# Editing a nanobody against an EthD family reductase

The target is an EthD family reductase from a Chloroflexota bacterium.

Target sequence: MVKLVSLMKRKQGLSREDFANWAVKEHSPLGLKFPGVRGYHISVLAPDQPETEFDGVFELWFDDMDSLQKALDSPAGHAARDDAMAHAEKRVHLRTQEHVIKDSH

Starting nanobody, numbered sequentially along the chain: QVQLVESGGGLVQAGGSLRLSCAASGSIFSIIAMGWYRQAPGKQRELVAAIASDGYASYADSVKGRFTISRDNAKNTVYLQMNSLKPGDTAVYYCNLLLRDGVLETQYWGQGTQVTVSS

Here is the predicted structure of the unmutated complex.
């Protein structure tokens, strides 16, 4: 499997709490509409984490790189991008091949 | 190092039309998308329309069928054709540019252009 790892920094004027609530409650449904998505996790900063370069990690699993790219280019992918641009000042996209050393499940 | 200049705003009667333009200049690498956002007094900035580098256009539900986004890649310019304008469309309209530099995606904003729709 392959994984899209997206890192986002919240825009000026948003608190970390507002960004986390948006990510989990408002943004996540858009990622669930990605064609071919197999898994989707969102991680936000721990409350005691000092200010750093990114506020959230978004992980989406796909069968292969072709499926990942098709999801990004789909209407669902465009909707998720547009929603992210309303809440993040920058983001990083990493297209990764996953190596499972120990499964959390 | 990236500048966005909006134009085409102004005062128009309800039912009228306006065409907004936004020209991007400076260190333009790889454009992912260009778009238009608006902000009315006392409200949050909201998406109006966006157009991806592949030509896919997205619209807010409130403007579908009335507004059309387009772009001229040779000029790094995005346009918003606004038809059947309503008083509720009154806002400052901001151009947005999304660039990719390697794995990093960064957005840039224009200074805004006022659109006022009188009843």
């Amino acid at each position: 499997m392959v994984k899209l790892v997206s890192l986002m920094k919240r825009k000026q004027g948003l608190s970390r709490e507002d960004f986390a609530n948006w990510a989990v409650k408002e943004h996540s449904p858009l990622g669930l509409k990605f064609p071919g998505v197999r898994g989707y996790h969102i991680s936000v900063l721990a409350p005691d984490q000092p200010e750093t370069e990114f506020d959230g990690v978004f992980e989406l699993w796909f069968d292969d790189m072709d499926s990942l790219q098709k999801a990004l280019d789909s209407p669902a992918g465009h909707a998720a991008r547009d929603d992210a641009m309303a809440h993040a000042e920058k983001r990083v996209h990493l297209r990764t091949q996953e190596h499972v050393i120990k499964d959390s499940h | 190092q990236v500048q966005l200049v909006e134009s085409g705003g102004g005062l128009v009667q309800a039912g009228g039309s306006l065409r907004l333009s936004c020209a991007a200049s400076g260190s333009i690498f790889s454009i992912i998308a260009m778009g238009w956002y608006r902000q009315a007094p006392g409200k949050q900035r909201e998406l109006v329309a966006a157009i991806a580098s592949d030509g896919y256009a997205s619209y807010a539900d409130s403007v579908k069928g009335r507004f059309t986004i387009s772009r001229d890649n040779a000029k790094n310019t995005v346009y918003l054709q606004m038809n059947s304008l309503k008083p509720g469309d009154t806002a400052v309209y901001y151009c947005n540019l999304l660039l990719r530099d390697g794995v990093l995606e960064t957005q840039y904003w224009g200074q805004g252009t006022q659109v006022t729709v009188s009843s």

All structures and outcomes here are computed predictions, untested by experiment.

## Variant 1: Phe29Gly/Gln107Pro

By the model's reckoning, Phe29Gly/Gln107Pro binds more strongly than the starting nanobody. In CDR3, Gln107 hydrogen-bonds to the backbone of target Met85 and Ala88. Proline gives up those bonds but lies against Met85 and Glu89, and may stiffen the loop. Framework Tyr37 also gains a hydrogen bond to the backbone of target Asp82. Position 29 in CDR1 has no lasting contact either way, though it could contribute indirectly. This variant becomes the template, the best design so far and the basis for further edits.

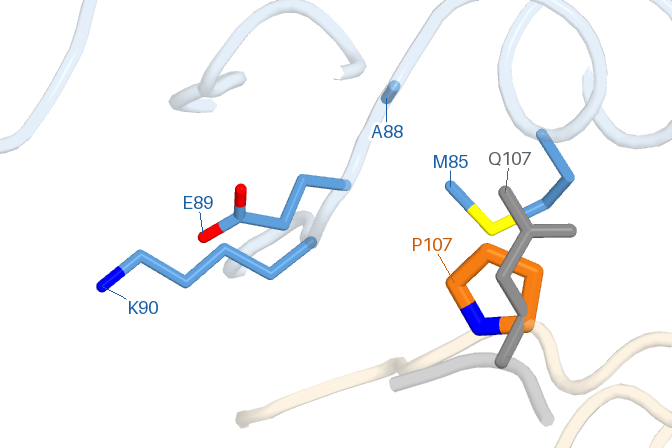
Gln107Pro beside target Met85, Ala88, Glu89 and Lys90, with the old side chain gray, the new one orange and target residues blue. These views use one predicted model apiece and draw its polar contacts as dashes; the text counts only contacts that most of the models share.

## Variant 2: Ser58Asn/Arg100Ala

For Ser58Asn/Arg100Ala, the predicted outcome is a gain of affinity. Asn58 in CDR2 keeps serine's hydrogen bond to target Asp82, while neither residue at CDR3 position 100 steadily touches the target. The longer amide may reach Asp82 more comfortably, but the contacts do not explain the gain. Both edits join the template.

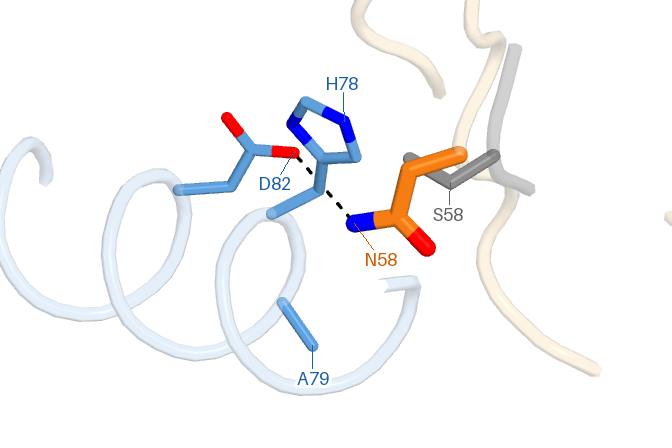
Ser58Asn beside target His78, Ala79 and Asp82.

## Variant 3: Ala33Ser

Predicted affinity for Ala33Ser goes up. Ala33 in CDR1 only grazes target Arg81, whereas serine grazes Asp82 as well. A small hydroxyl plausibly suits these charged neighbours, although no new hydrogen bond appears. Ser33 is carried forward.

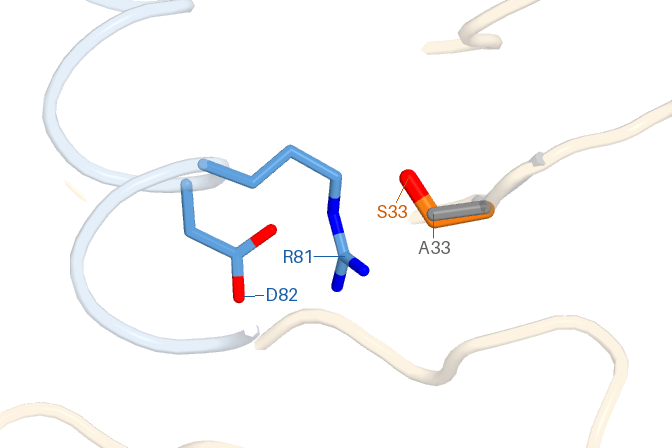
Ala33Ser beside target Arg81 and Asp82.

## Variant 4: Ser33Phe/Ala50His/Thr106Ser

The model rates Ser33Phe/Ala50His/Thr106Ser a far weaker binder than the template and cannot place it reliably. In the template, Ser33 and CDR2 Ala50 both skim target Asp82, and CDR3 Thr106 skims Glu89. Rings replacing small side chains may crowd the helix carrying Asp82, though no single edit can be blamed. The template stands.

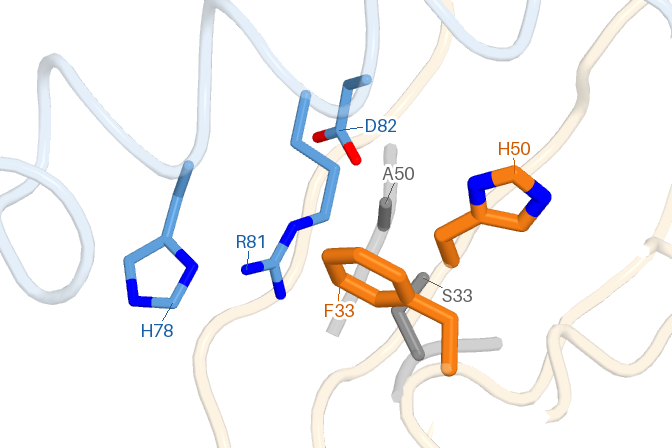
Ser33Phe and Ala50His beside target His78, Arg81 and Asp82.

## Variant 5: Ser33Phe/Tyr56Phe

With Ser33Phe/Tyr56Phe, the prediction is a large loss of affinity, again without a dependable pose. Tyr56 in CDR2 rests on target Pro75 and His78, and phenylalanine removes only its hydroxyl. Ser33Phe, shared with variant 4, is the likelier culprit, but the hydroxyl may matter too. Neither edit is kept.

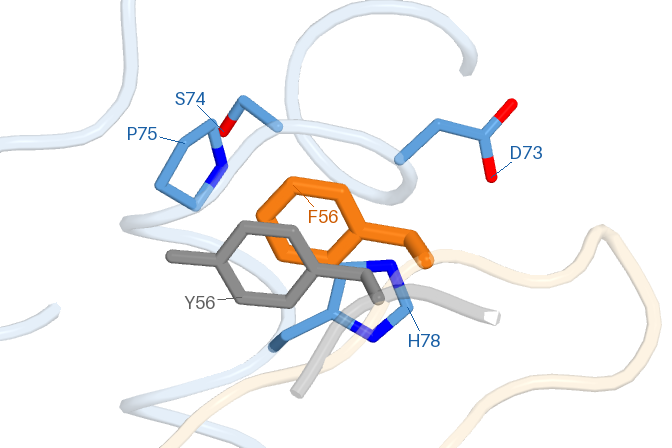
Tyr56Phe beside target Asp73, Ser74, Pro75 and His78.

## Variant 6: Ile32Val

Predicted affinity for Ile32Val stays about the same. Both side chains at this CDR1 position merely brush target Arg81, so the missing methyl group probably does little. Binder Glu105 stops packing against Arg91 at no evident cost. The template is unchanged.

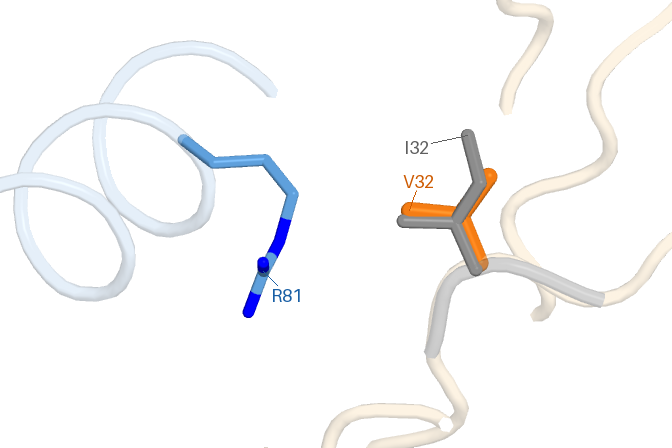
Ile32Val beside target Arg81.

## Variant 7: Ile32Val/Ala57Leu/Leu98Ala

By the model's estimate, Ile32Val/Ala57Leu/Leu98Ala binds far more strongly than the template. Leu98 in CDR3 presses on target Arg81 and Met85, while alanine retains only Met85. Val32 still brushes Arg81, and CDR2 position 57 remains without a steady contact. Elsewhere, binder Glu105 packs against target His93, and binder Asp54 gains a hydrogen bond to His78, despite nearing the like-charged Asp73.

Less bulk at 98 may let the nanobody settle better against the helix. Ile32Val was neutral alone, which points to the other edits without separating them. All three enter the template.

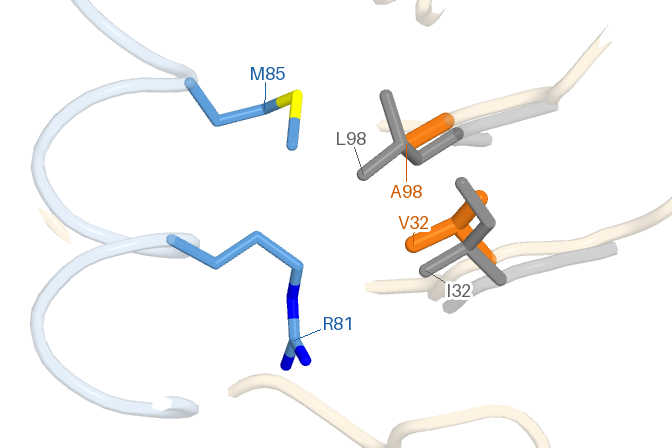
Leu98Ala and Ile32Val beside target Arg81 and Met85.

## Variant 8: Ala52Trp/Asp54Met/Ala98Arg

For Ala52Trp/Asp54Met/Ala98Arg, the predicted outcome is a steep loss of affinity, with no convincing binding pose. Ala52 in CDR2 lies just within reach of target His78 and Arg81, where tryptophan may not fit. Methionine cannot reproduce Asp54's bond to His78, and arginine at 98 would bring bulk and positive charge toward Arg81. Any of these could be responsible, and none is kept.

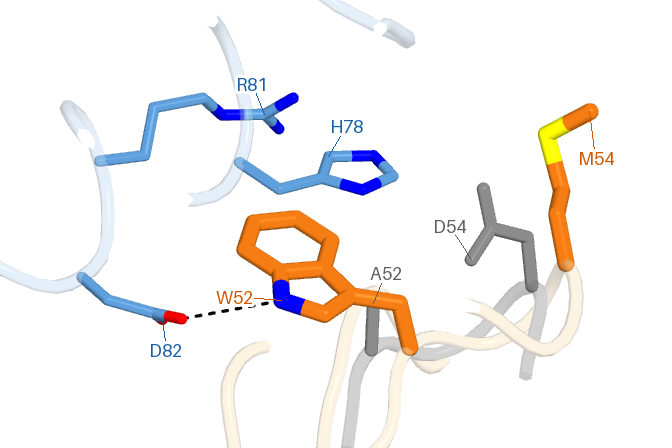
Ala52Trp and Asp54Met beside target His78, Arg81 and Asp82.

## Variant 9: Glu105Ser/Pro107Gln

Predicted affinity for Glu105Ser/Pro107Gln falls sharply, and the pose becomes uncertain. Glu105 in CDR3 pairs its backbone with that of target Arg91, forms a salt bridge with the same residue, and packs against it and His93. Serine could keep the backbone pairing but not the salt bridge. Proline's contribution at 107 is lost too, so the cause may be shared. The template stands.

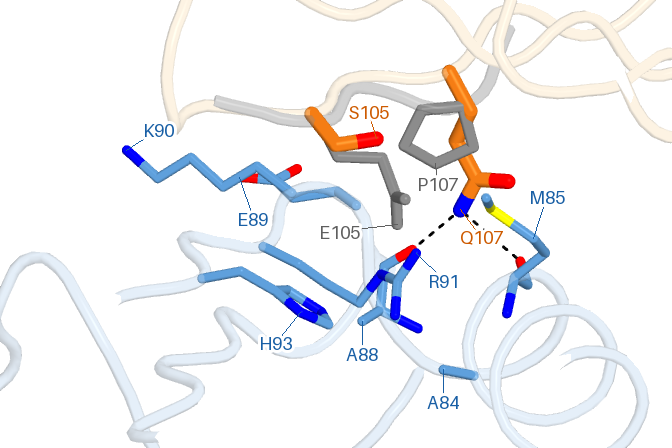
Glu105Ser and Pro107Gln beside target Met85, Glu89, Arg91 and His93.

## Variant 10: Ser33Asp/Asn96Ser/Pro107Leu

The model makes Ser33Asp/Asn96Ser/Pro107Leu a much weaker binder than the template. Asp33 puts a negative charge beside target Asp82, a likely source of repulsion, while CDR3 position 96 still only grazes Met85. Leu107 adds packing on target Ala88 and a backbone hydrogen bond with Glu89. However, binder Asp54 loses its bond to His78, Glu105 its packing on His93, and framework Trp109 its contact with Ala86. The edits are dropped.

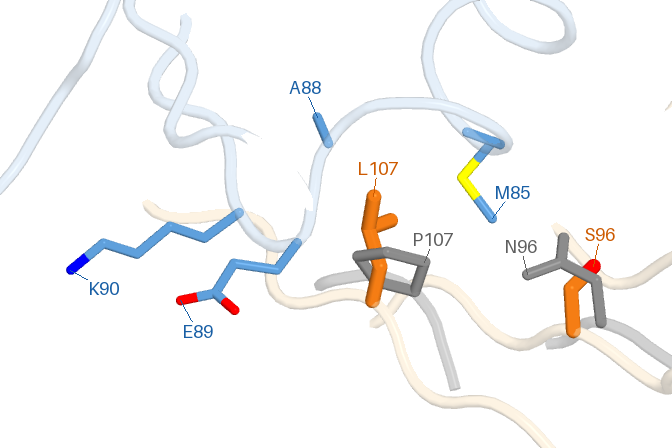
Pro107Leu and Asn96Ser beside target Met85, Ala88, Glu89 and Lys90.

## Variant 11: Asn58Glu/Asn96Glu

With Asn58Glu/Asn96Glu, the prediction is a loss of affinity. Glu58 reaches target Ala79 but trades the hydrogen bond to Asp82 for a like-charge encounter, and framework Leu47 loses its hold on Asp82. Glu96, like asparagine, hardly meets target Met85. An acid facing an acid seems the likelier problem, though the edits are not separated. Neither is kept.

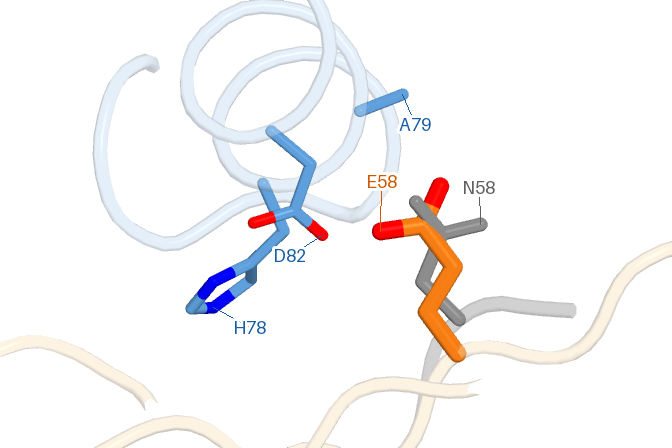
Asn58Glu beside target His78, Ala79 and Asp82.

## Variant 12: Ala50Pro/Leu104Phe

Predicted affinity for Ala50Pro/Leu104Phe goes down. Pro50 sits more firmly on target Asp82 than alanine does. In CDR3, Phe104 lies on target Val92 instead of Lys90, while binder Glu105 gains a hydrogen bond to His93 and contact with Met85 but loses packing on Arg91. The contacts give no clear cause, although proline may strain the binder's own strand. The template is retained.

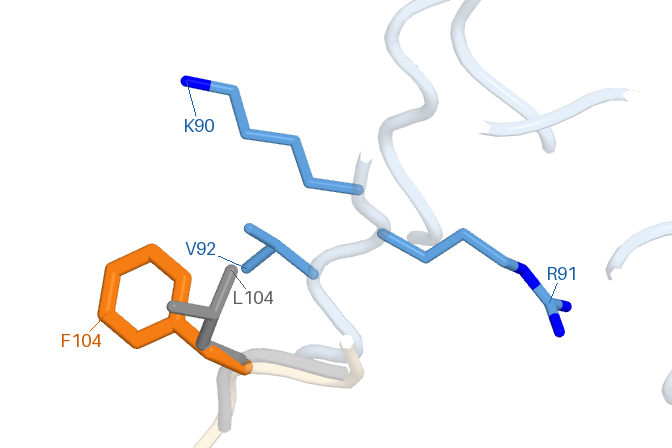
Leu104Phe beside target Lys90, Arg91 and Val92.

## Variant 13: Asn96Gly/Leu104Ala

By the model's reckoning, Asn96Gly/Leu104Ala binds more weakly than the template. Leu104 rests on target Lys90, probably using the nonpolar stretch of the lysine, whereas alanine only skims Arg91 and Val92. Gly96 stays marginal to target Met85 but could loosen the base of CDR3. Either change might cost affinity, and both are dropped.

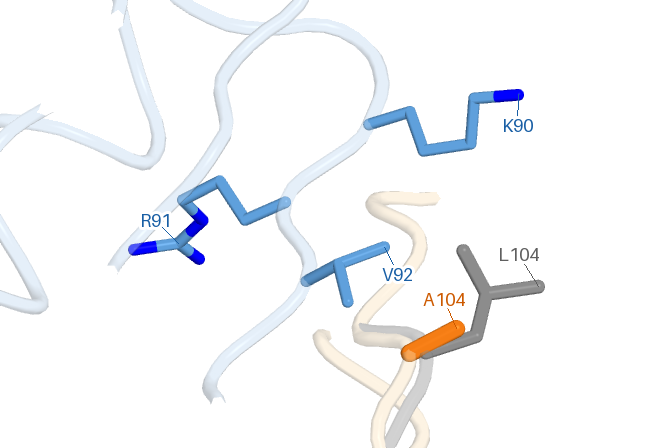
Leu104Ala beside target Lys90, Arg91 and Val92.

## Variant 14: Asp54Leu

For Asp54Leu, the predicted outcome is a loss of affinity. Leucine removes the like-charge approach to target Asp73, but also the hydrogen bond to His78, and finds no steady contact itself. This lone edit suggests that the bond is worth more than the repulsion costs. Asp54 stays.

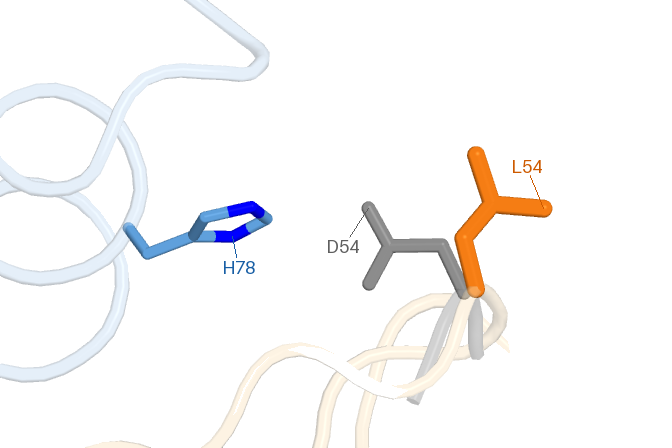
Asp54Leu beside target His78.

## Variant 15: Tyr56Asn/Glu105Asp

Predicted affinity for Tyr56Asn/Glu105Asp drops steeply, and no trustworthy pose emerges. Asparagine lacks the ring that binder Tyr56 lays on target Pro75 and His78. Aspartate keeps Glu105's charge but is one carbon shorter, perhaps too short for the salt bridge to target Arg91. With both sites altered, the blame cannot be divided. The template stands.

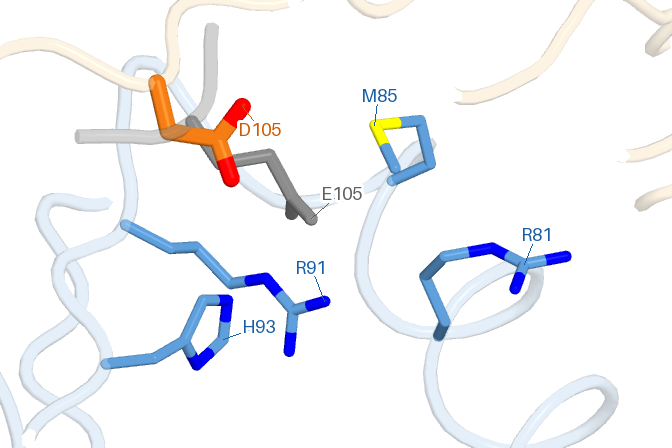
Glu105Asp laid onto the template's pose, beside target Arg81, Met85, Arg91 and His93.

## Variant 16: Leu104Pro/Pro107Lys

The model rates Leu104Pro/Pro107Lys a far weaker binder, with no settled position on the target. Proline at 104 could distort the backbone between binder Val103 and Glu105, which pair with the target's strand. Lysine at 107 replaces a rigid ring on target Met85 and Glu89 with a flexible, charged chain. Neither edit is kept.

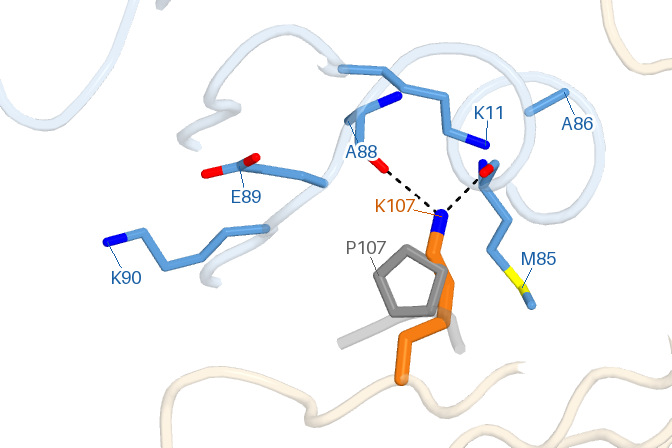
Pro107Lys beside target Lys11, Met85, Glu89 and Lys90.

## Variant 17: Ser30Arg/Ala98Leu/Pro107Gln

With Ser30Arg/Ala98Leu/Pro107Gln, the prediction is a large loss of affinity. Position 30 in CDR1 has no steady contact before or after. Leu98 regains target Arg81, and Gln107 bonds to the backbone of Met85, Ala88 and Glu89. Yet binder Glu105 comes off His93, and Trp109 off Ala86. Restoring these starting residues apparently buys local contacts at the expense of overall fit, though Arg30 may also contribute. The template is unchanged.

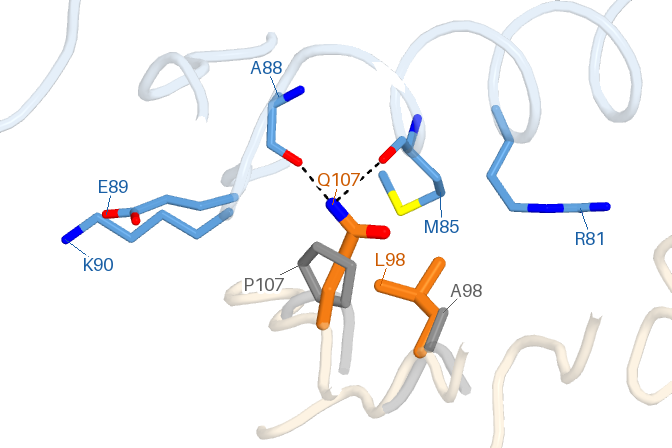
Pro107Gln and Ala98Leu beside target Arg81, Met85, Ala88 and Glu89.

## Variant 18: Val32Gln/Pro107Trp

Predicted affinity for Val32Gln/Pro107Trp goes far down. Gln32, like valine, just brushes target Arg81. Trp107 spreads over target Ala84, Met85 and Ala88 through Arg91, and new hydrogen bonds form elsewhere, but binder Ala98 loses Met85 and Val103 loses Val92. The large ring may wedge CDR3 out of its preferred position. Both edits are dropped.

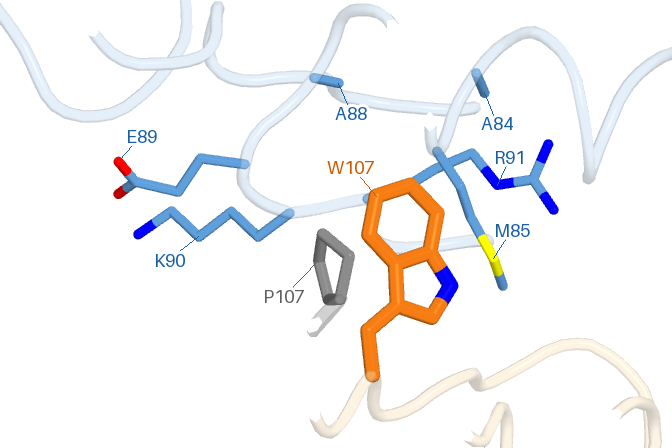
Pro107Trp beside target Ala84, Met85, Ala88, Glu89, Lys90 and Arg91.

## Variant 19: Val103Leu/Leu104Arg

By the model's estimate, Val103Leu/Leu104Arg binds much more weakly than the template. Leu103 keeps the backbone bond with target His93 but loses valine's packing on Val92 and Leu94. Arg104 swaps packing on target Lys90 for a like-charge approach, and binder Glu105 stops packing on Arg91 and His93. Poorer fit and repulsion probably both matter. Neither edit is kept.

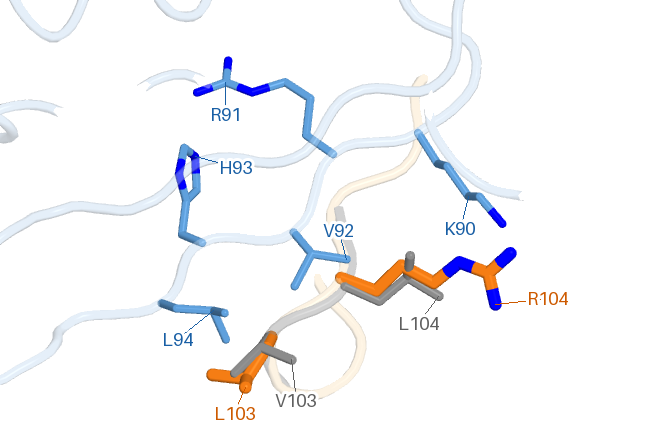
Val103Leu and Leu104Arg beside target Lys90, Arg91, Val92, His93 and Leu94.

## The final design

Variant 7 is the best overall, with a confidently modelled interface and far stronger predicted binding than the start. It carries Phe29Gly/Ile32Val/Ala33Ser/Ala57Leu/Ser58Asn/Leu98Ala/Arg100Ala/Gln107Pro.

Final sequence: QVQLVESGGGLVQAGGSLRLSCAASGSIGSIVSMGWYRQAPGKQRELVAAIASDGYLNYADSVKGRFTISRDNAKNTVYLQMNSLKPGDTAVYYCNLALADGVLETPYWGQGTQVTVSS

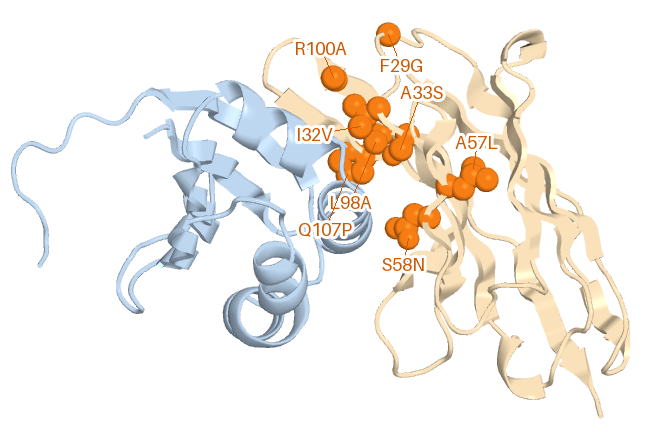
The final complex, with the target pale blue, the binder pale orange and side chains that differ from the start as orange spheres.

## What this target wants from a binder

The predictions favor a binder that grips both the helical surface from target Pro75 to Ala86 and the strand from Glu89 to Leu94. Most edits came in groups, so many individual preferences remain inferences.

Along the strand, they favor backbone pairing through binder positions 103 and 105, with valine at 103 against target Val92 and Leu94, leucine at 104 against Lys90, and glutamate at 105 reaching Arg91. Proline suits 107, against target Met85 and Glu89. Every variant that replaced it fared far worse, even with extra contacts.

Along the helix, they favor an aromatic ring at binder 56 on target Pro75 and His78, aspartate at 54 bonding to His78, and a neutral hydrogen-bonding side chain at 58 for Asp82. Small residues suit binder positions 33, 50, 52 and 98, especially serine at 33 and probably alanine at 98. Framework Tyr37, Leu47 and Trp109 complete the hold on target Asp82 and Ala86.

The predictions argue against bulk at those small positions, acids facing target Asp82, positive charge facing Lys90, and proline within the paired stretch of CDR3.